# Mutating a minibinder against a HlyB domain protein

The target is the haemolysin activator HlyB C-terminal domain-containing protein from a Bacteroidales bacterium.

Target sequence: MTGKHSIGIQLNPYFDEALFKQISVKPVYALRYSYRINEHITIGPELSGYFAKVLNDDFTFGNFNAGGFFRYSFLPSARIRPFIELSPYYTYHYWKNFPEIAYSDQEPNGNMSFISGYAAPGISLFSKSGKISLDLFYKFSNKTFVNNNQSVFSYRLNFNF

Starting minibinder sequence: GSPAERLEEYMAERLDEVAELESYKDQLEAMEEIFKGFKEFAEANPDDEEVQIMLQFDYPHLASDYLIVEKKYEAEQAAQ

In silico complex, binder last:
């Protein structure tokens, strides 16, 4: 019933394995445009990232990601649509006011960039009209370190038109 | 395994050891040794792209944890 276009937004916790095996939680934001090539295949660009500020300190850091995705939907006419998704992305990582710590030679301010990606199985839950949908998905990243988009369980709200 | 996999294992083991320490002062000292080991590992592998990325990407997370423990230590000292 909807057209070939969608705008998706994401704000979900980023689970990070912090010191002492405690999970730190940081909001991950994302904005996605999706174009449906056919009933099974959807592609588009995505921007995402997170920012962290240490409480009562000037130290901040975070990342910004720009990339695309390719999604295959298995039951494209259903209200509940299973999918698998691949996403290569470019990451810009930054830090400001890095603290003085023994043996650390880190510059007080800096940045770096790299390419990564994820694979994600998931499901989409569509409203009756198809104008709104919710994605629930699980990301498998190709990097071995804490990074952007390692939120293992993620959700995205889509506005389809 | 690869140098990046060995660094990951090093960090995981060292952070587990830090978590078992009973005092914030001991934890801070142990974390300083982690920074030293991380730096030495990166210097030993200057051409390994993944190791160099881990250095820059993981350092802010380690530093954030260090500052959190440091603030707890300072609060403990102020309460005595």
């Amino acid at each position: 019933m909807t057209g070939k276009h969608s705008i998706g937004i994401q704000l979900n916790p980023y689970f990070d394995e912090a010191l002492f095996k405690q999970i730190s939680v940081k909001p991950v934001y994302a904005l996605r445009y999706s174009y449906r090539i056919n009933e099974h295949i959807t592609i588009g660009p995505e921007l995402s990232g997170y920012f962290a500020k240490v409480l009562n300190d000037d130290f901040t850091f975070g990342n910004f990601n720009a990339g695309g995705f390719f999604r295959y939907s298995f039951l494209p006419s259903a209200r509940i649509r299973p999918f698998i998704e691949l996403s290569p992305y470019y990451t810009y990582h930054y830090w400001k006011n890095f603290p003085e710590i023994a043996y650390s030679d880190q510059e007080p301010n800096g940045n770096m960039s790299f390419i990564s990606g994820y694979a994600a199985p998931g499901i989409s839950l569509f409203s009756k009209s198809g104008k709104i949908s919710l994605d629930l998905f699980y990301k498998f990243s190709n990097k071995t370190f804490v990074n952007n988009n390692q939120s293992v369980f993620s959700y995205r709200l889509n506005f389809n038109f | 395994g690869s140098p990046a996999e060995r660094l990951e294992e090093y960090m995981a083991e060292r952070l587990d050891e830090v978590a078992e320490l009973e005092s914030y002062k001991d934890q801070l000292e142990a974390m300083e040794e982690i920074f030293k080991g991380f730096k030495e590992f990166a210097e030993a592998n200057p051409d390994d792209e993944e190791v160099q990325i881990m250095l820059q990407f993981d350092y802010p997370h380690l530093a954030s944890d260090y500052l959190i423990v440091e603030k707890k230590y300072e609060a403990e000292q102020a309460a005595q």

Every structure and binding outcome here comes from computation, not from experiment.

## Helix 1 and the middle of helix 3

Round 1 tests L15T, which is predicted to be a non-event for binding. Binder Leu15, on helix 1, rests against target Leu19, and the smaller threonine still reaches it, so this contact apparently does not need a full leucine. The starting design remains the current lead.

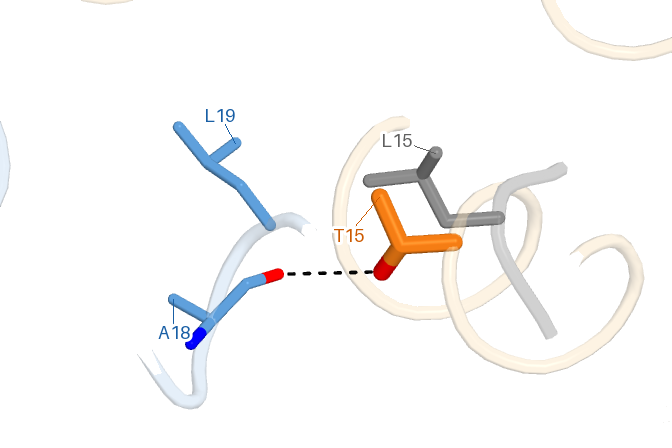
L15T near target Ala18 and Leu19, with the old side chain in gray, the new one in orange and target residues in blue. Each close-up shows one of several predicted models, with close polar atoms joined by dashes; some don't hold up in repeat predictions, and the text doesn't count them.

Under A63K, in round 2, the interface is expected to become far weaker. Binder Ala63, on helix 3, nestles against target Phe59, Phe98 and Pro99. With lysine, the binder cannot be placed reliably on the target. A plausible inference is that a long, charged side chain fits poorly among these nonpolar rings. Alanine stays.

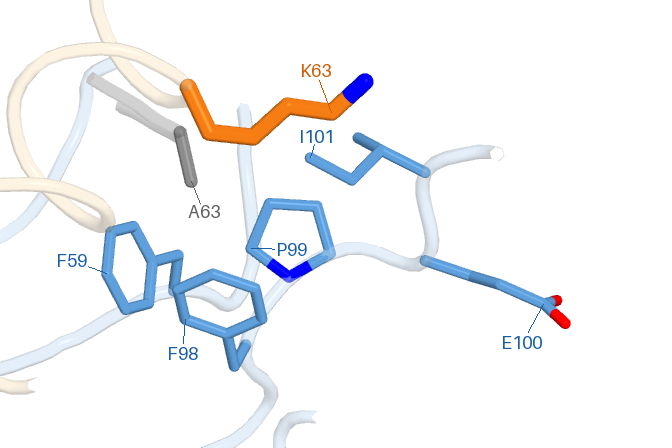
A63K with target Phe59, Phe98, Pro99 and Ile101.

Round 3 combines K36D + E50Q + D65H + Y66K, and the prediction is strongly unfavorable. In the current lead, binder Lys36 and Tyr66 lie against target Tyr103 and Ile101, respectively. Binder Glu50 hydrogen-bonds to target Thr144, and binder Asp65 to the backbone of target Leu19. The mutant yields no trustworthy complex and is dropped, with no way to assign the loss to one mutation.

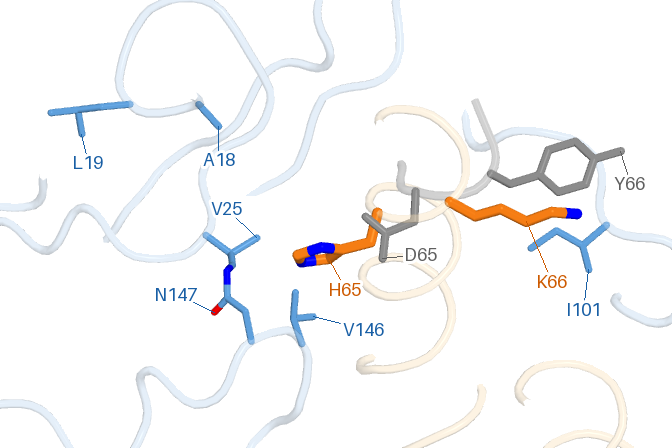
D65H + Y66K with target Ala18, Leu19, Val25 and Ile101.

For S64N, in round 4, predicted binding moves in neither direction. Binder Ser64 touches target Phe61, and asparagine extends that contact to target Val54. Meanwhile, binder Lys71 loses its hydrogen bond to the backbone of target Asn56. Gain and loss may cancel, and serine is retained.

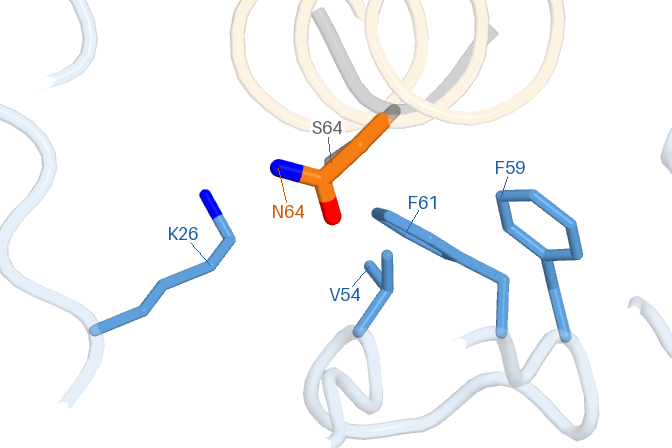
S64N with target Lys26, Val54, Phe59 and Phe61.

## The target's aromatic cluster

Round 5 brings F57D + Y59T + P60F + A63M, together a modelled non-event for binding. At binder position 57, aspartate gives up phenylalanine's packing against target His93, Phe114 and Phe145 and only grazes the surface. Binder Thr59 keeps tyrosine's contact with target Phe98 but not with Gln106.

In exchange, binder Phe60 spreads beyond proline's partners, target Phe61 and Phe98, to reach Phe59, His93, Trp95 and Gln106, while binder Met63 adds target Ile101. New packing may offset what is lost, but the individual effects cannot be separated. The current lead is unchanged.

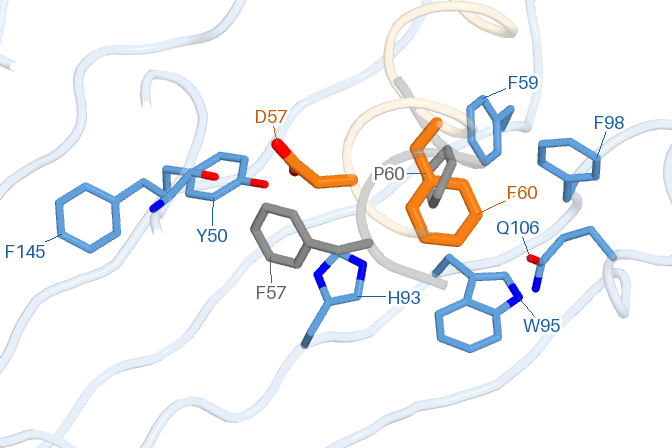
P60F + F57D with target Tyr50, Phe59, His93, Trp95, Phe98 and Phe145.

With P60N, in round 6, the modelled interface becomes stronger. Binder Pro60 sits against target Phe61 and Phe98, whereas asparagine contacts target Phe59, Phe61 and Trp95 and hydrogen-bonds to His93. That histidine loses its backbone hydrogen bond with binder Gln56, and binder Phe35 gains contact with target Phe98.

The amide probably suits a site where a polar ring lies among hydrophobic ones. Removing proline, which cannot donate a backbone hydrogen bond, may also steady helix 3. The P60N design becomes the current lead.

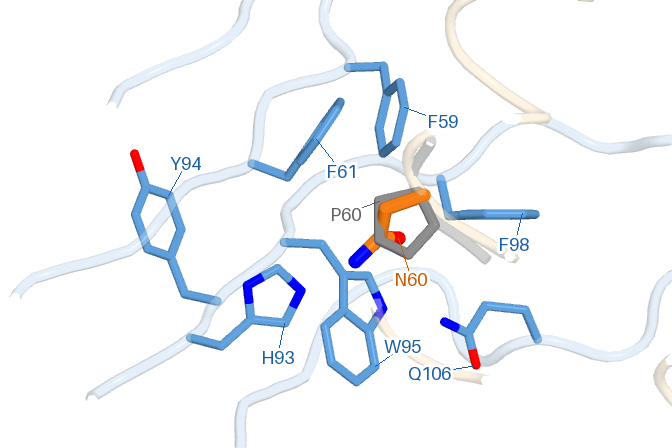
P60N with target Phe59, Phe61, His93, Trp95 and Phe98.

## Helix 2 and the flanks of helix 3

Round 7 introduces E33R + F35L + K39T + I53F, and the computed effect is unfavorable. Binder Phe35, on helix 2, spans target Phe98, Ile101, Tyr103 and Ser104, but leucine reaches only Ile101. Binder Thr39 loses lysine's salt bridge to target Asp105, and binder Arg33 finds no lasting partner.

On helix 3, binder Phe53 keeps isoleucine's contacts with target Met112, Phe114 and Phe145 and adds Thr91, His93 and Ser113. The helix 2 losses may outweigh this broader packing, although no mutation is isolated. The set is discarded.

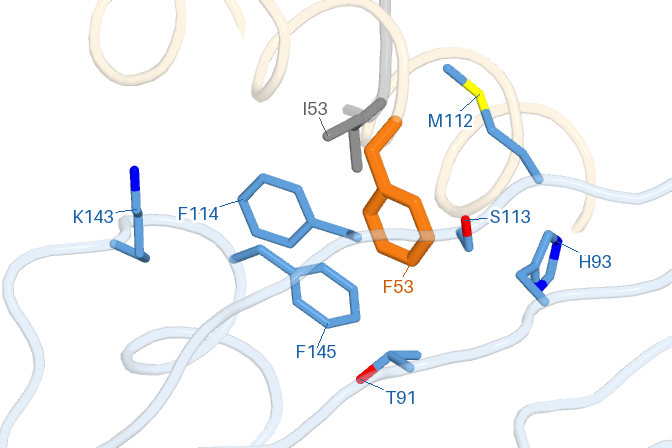
I53F with target Thr91, His93, Met112, Phe114 and Phe145.

For L67F, in round 8, the predicted direction of binding is downward. Binder Leu67 fits among target Val54, Asp57, Phe59 and Pro99. Phenylalanine picks up target Leu55 but leaves Phe59 and Pro99, and binder Asn60 also parts from target Phe59. The rigid ring seems unable to settle where leucine does, and leucine stays.

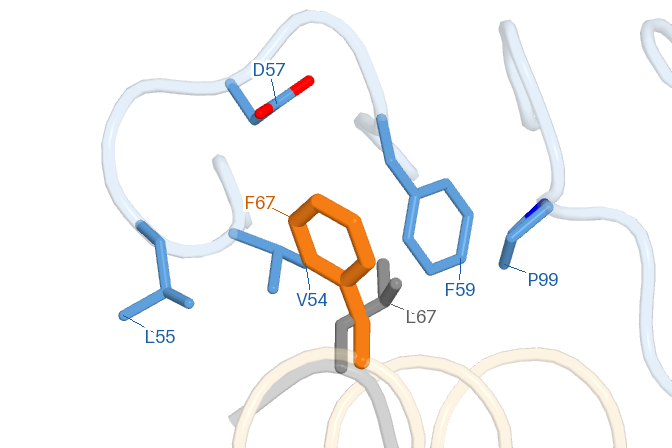
L67F with target Val54, Leu55, Asp57, Phe59 and Pro99.

Round 9 tests F35M, a large loss for predicted binding. Methionine retains target Ile101 but gives up the ring's contacts with target Phe98, Tyr103 and Ser104. New contacts along helix 3 do not compensate. Because this mutation stands alone, it suggests that the target loop needs a broad, flat partner. Binder Phe35 is kept.

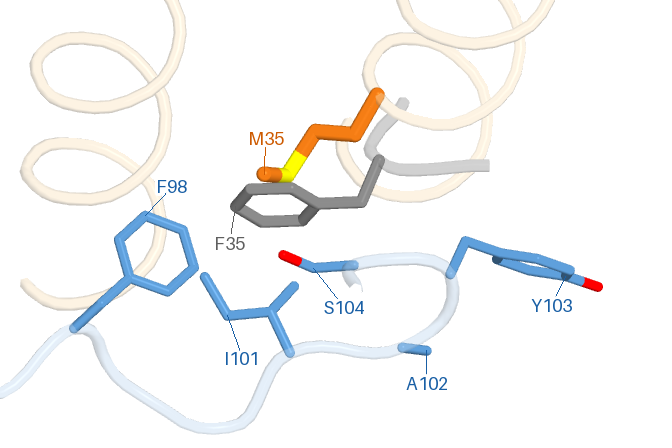
F35M with target Phe98, Ile101, Tyr103 and Ser104.

Under V18A + Q56N + A63D + K71R, in round 10, the interface is predicted to weaken greatly. In the current lead, binder Val18 touches target Phe20, while binder Gln56 and Lys71 hydrogen-bond to target Gln106 and the Asn56 backbone, respectively. No dependable complex emerges to show what becomes of these contacts. A charge at binder position 63 is a reasonable suspect, as in round 2, but the other mutations may contribute. None is carried forward.

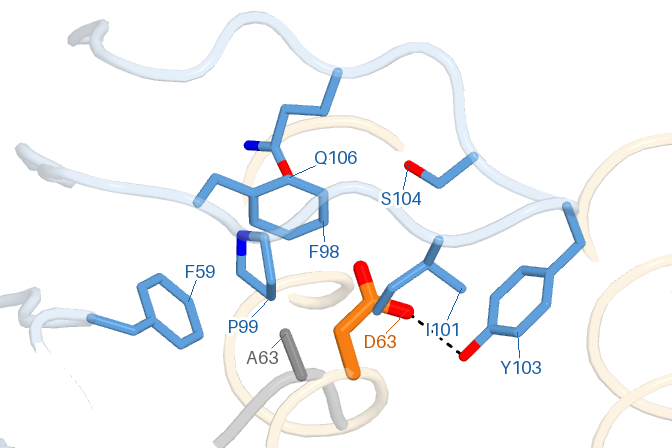
A63D with target Phe59, Phe98, Pro99 and Ile101.

Round 11 combines E20R + M54Y + Q56F + F57H, with an unfavorable prediction. Binder position 20 makes no steady contact either way, and binder Tyr54 meets target Phe145 as methionine does. Binder Phe56 cannot form glutamine's hydrogen bond to target Gln106. Binder His57 hydrogen-bonds to target Tyr50 but abandons phenylalanine's packing against target Asn63, Phe114, Phe145 and Val146. The latter two mutations are the likelier causes, and the current lead stands.

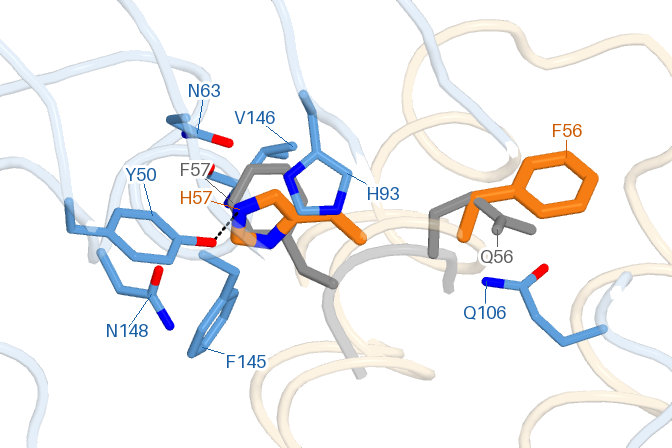
F57H + Q56F with target Tyr50, His93, Gln106, Phe145 and Asn148.

## Along the target's loops

For E33D, in round 12, computed binding holds level. Binder Glu33 only brushes target Tyr103, and the shorter aspartate does the same with the same charge. Little changes at the interface, and the mutation is not adopted.

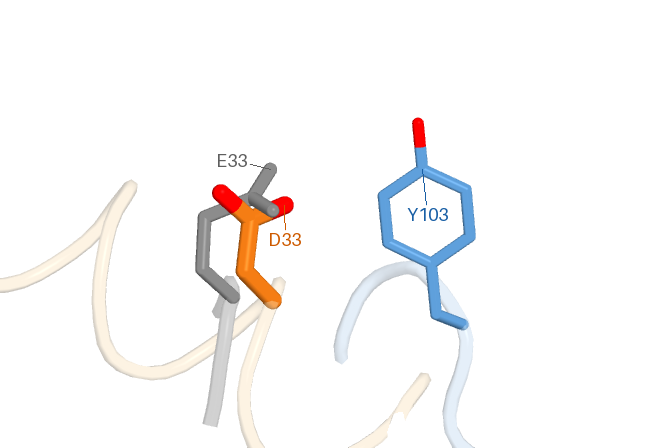
E33D beside target Tyr103.

Round 13 tries E33L, another predicted non-event. Unlike glutamate, leucine packs against the ring of target Tyr103, and binder Leu15 also comes into contact with target Leu19. Added nonpolar contact at the margin apparently counts for little, and binder Glu33 remains.

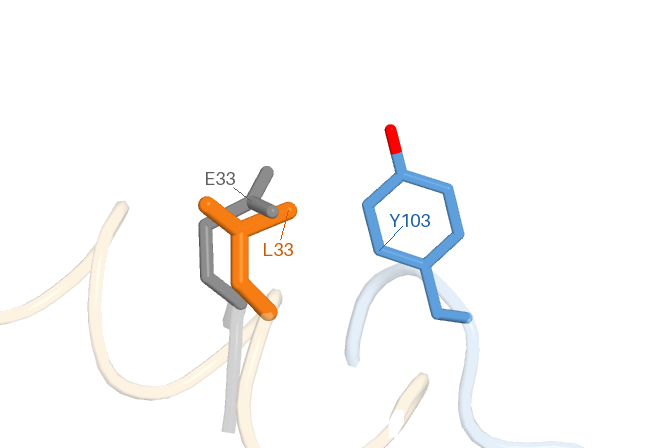
E33L beside target Tyr103.

Under K36R + I53R + Y59M + L67M, in round 14, the modelled interface becomes neither stronger nor weaker. Binder Arg36 still lies against target Tyr103, and binder Arg53 keeps target Met112 and Phe114 while losing Phe145. Binder Met59 keeps target Phe98 and trades Gln106 for Ile101. Binder Met67 holds target Val54, Asp57 and Pro99 but not Phe59. These flexible side chains seem to supply enough of the original packing, but the set is not adopted.

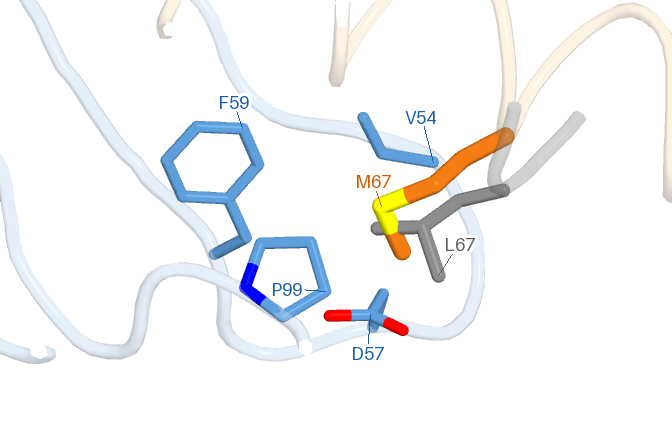
L67M with target Val54, Asp57, Phe59 and Pro99.

Round 15 makes K39R, with no appreciable predicted effect. Binder Lys39 forms a salt bridge with target Asp105. Arginine touches that aspartate without bridging to it, while binder Tyr59 gains a hydrogen bond to it. One polar interaction may replace the other, and lysine stays.

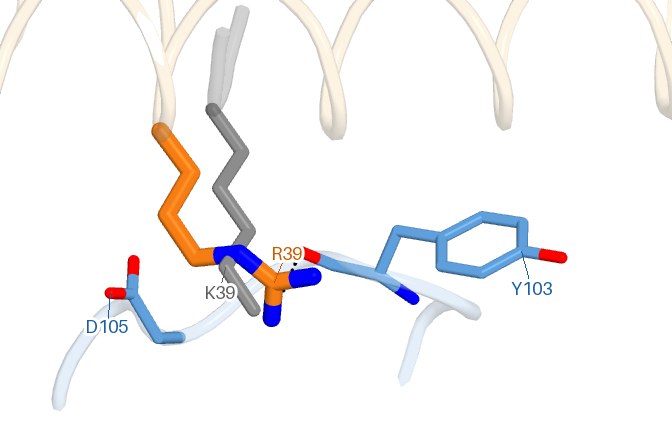
K39R with target Tyr103 and Asp105.

For A63L, in round 16, predicted binding moves sharply downward. Leucine keeps alanine's contacts with target Phe59, Phe98 and Pro99 and adds Ile101. However, binder Phe35 loses target Phe98 and Ser104, and binder Glu32 loses target Ala102. The branched side chain may push this loop away from helix 2. That explanation is incomplete, since round 5 tolerates methionine and some of the same losses, albeit with different neighbors. Alanine is retained.

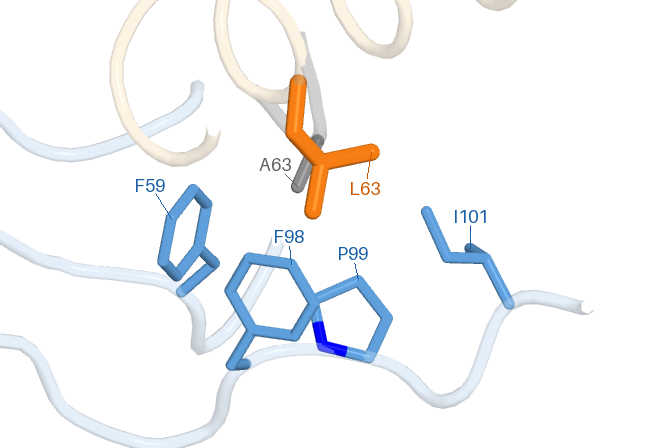
A63L with target Phe59, Phe98, Pro99 and Ile101.

Round 17 tests L67R, a non-event for computed binding. Arginine's hydrocarbon stem preserves leucine's contacts with target Val54 and Pro99, though not Phe59, and its charged tip forms a salt bridge with target Asp57. Arginine and methionine both keep target Pro99 whereas phenylalanine does not, which may explain why they are tolerated. The current lead keeps leucine.

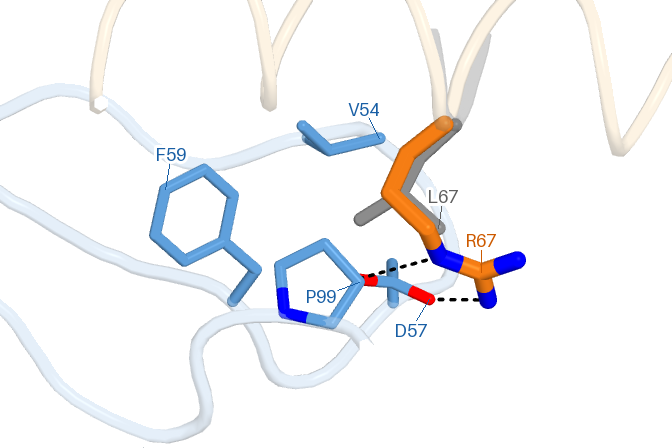
L67R with target Val54, Asp57, Phe59 and Pro99.

Under L15T + E50D + Y59K + D65N, in round 18, the interface is expected to become stronger. Binder Thr15 touches target Leu19, whereas leucine in the current lead touches target Ala18. Binder Asp50 exchanges glutamate's packing against target Phe145 for a salt bridge with target Lys143. Binder Lys59 lies against target Phe98, as tyrosine does, and adds hydrogen bonds to target Gln106 and the Ser104 backbone. Binder Asn65 keeps contact with target Leu19 while removing a negative charge close to target Asp16.

Better matching of charges and hydrogen bonds is a plausible explanation, but no single mutation can take the credit. The whole set is carried forward.

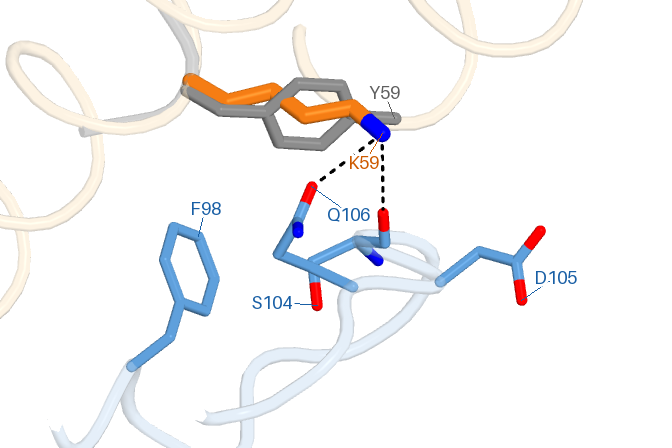
Y59K with target Phe98, Ser104, Asp105 and Gln106.

## The whole interface

The best design overall carries L15T + E50D + Y59K + P60N + D65N. It is predicted to bind far better than the starting design, and its interface is modelled with confidence.

Final sequence: GSPAERLEEYMAERTDEVAELESYKDQLEAMEEIFKGFKEFAEANPDDEDVQIMLQFDKNHLASNYLIVEKKYEAEQAAQ

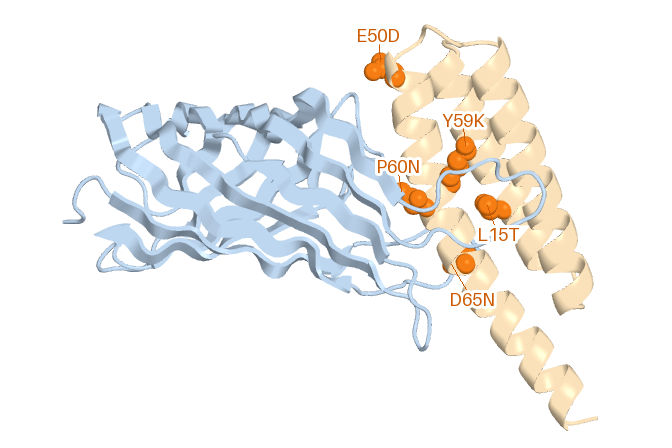
The final complex, with the target in pale blue, the binder in pale orange and side chains that differ from the start as orange spheres.

The predictions favor a binder that lays helix 3 across the target's aromatic residues while helix 2 supports the loop from target Phe98 to Ser104. Single mutations give the clearest preferences. Binder position 35 favors phenylalanine against that loop, position 60 favors asparagine within hydrogen-bonding reach of target His93, and position 63 favors a small alanine against target Phe59, Phe98 and Pro99. Binder position 67 accepts leucine or a flexible chain that still reaches target Val54 and Pro99.

Evidence from combined mutations is less direct. The best design keeps hydrophobic Ile53 and Phe57 against target Phe114 and Phe145, although charged replacements are tolerated in some combinations. Around them, the favored arrangement pairs binder Asp50 with target Lys143, directs binder Gln56 and Lys59 toward target Gln106, and leaves binder position 65 uncharged near target Asp16. Binder positions 15, 33, 39 and 64 are indifferent to the single mutations tried.

The predictions argue against a charge or leucine at binder position 63, an aliphatic replacement for the ring at position 35, and phenylalanine at position 67. They also caution against judging a side chain only by the contacts it adds, because its neighbors may lose theirs.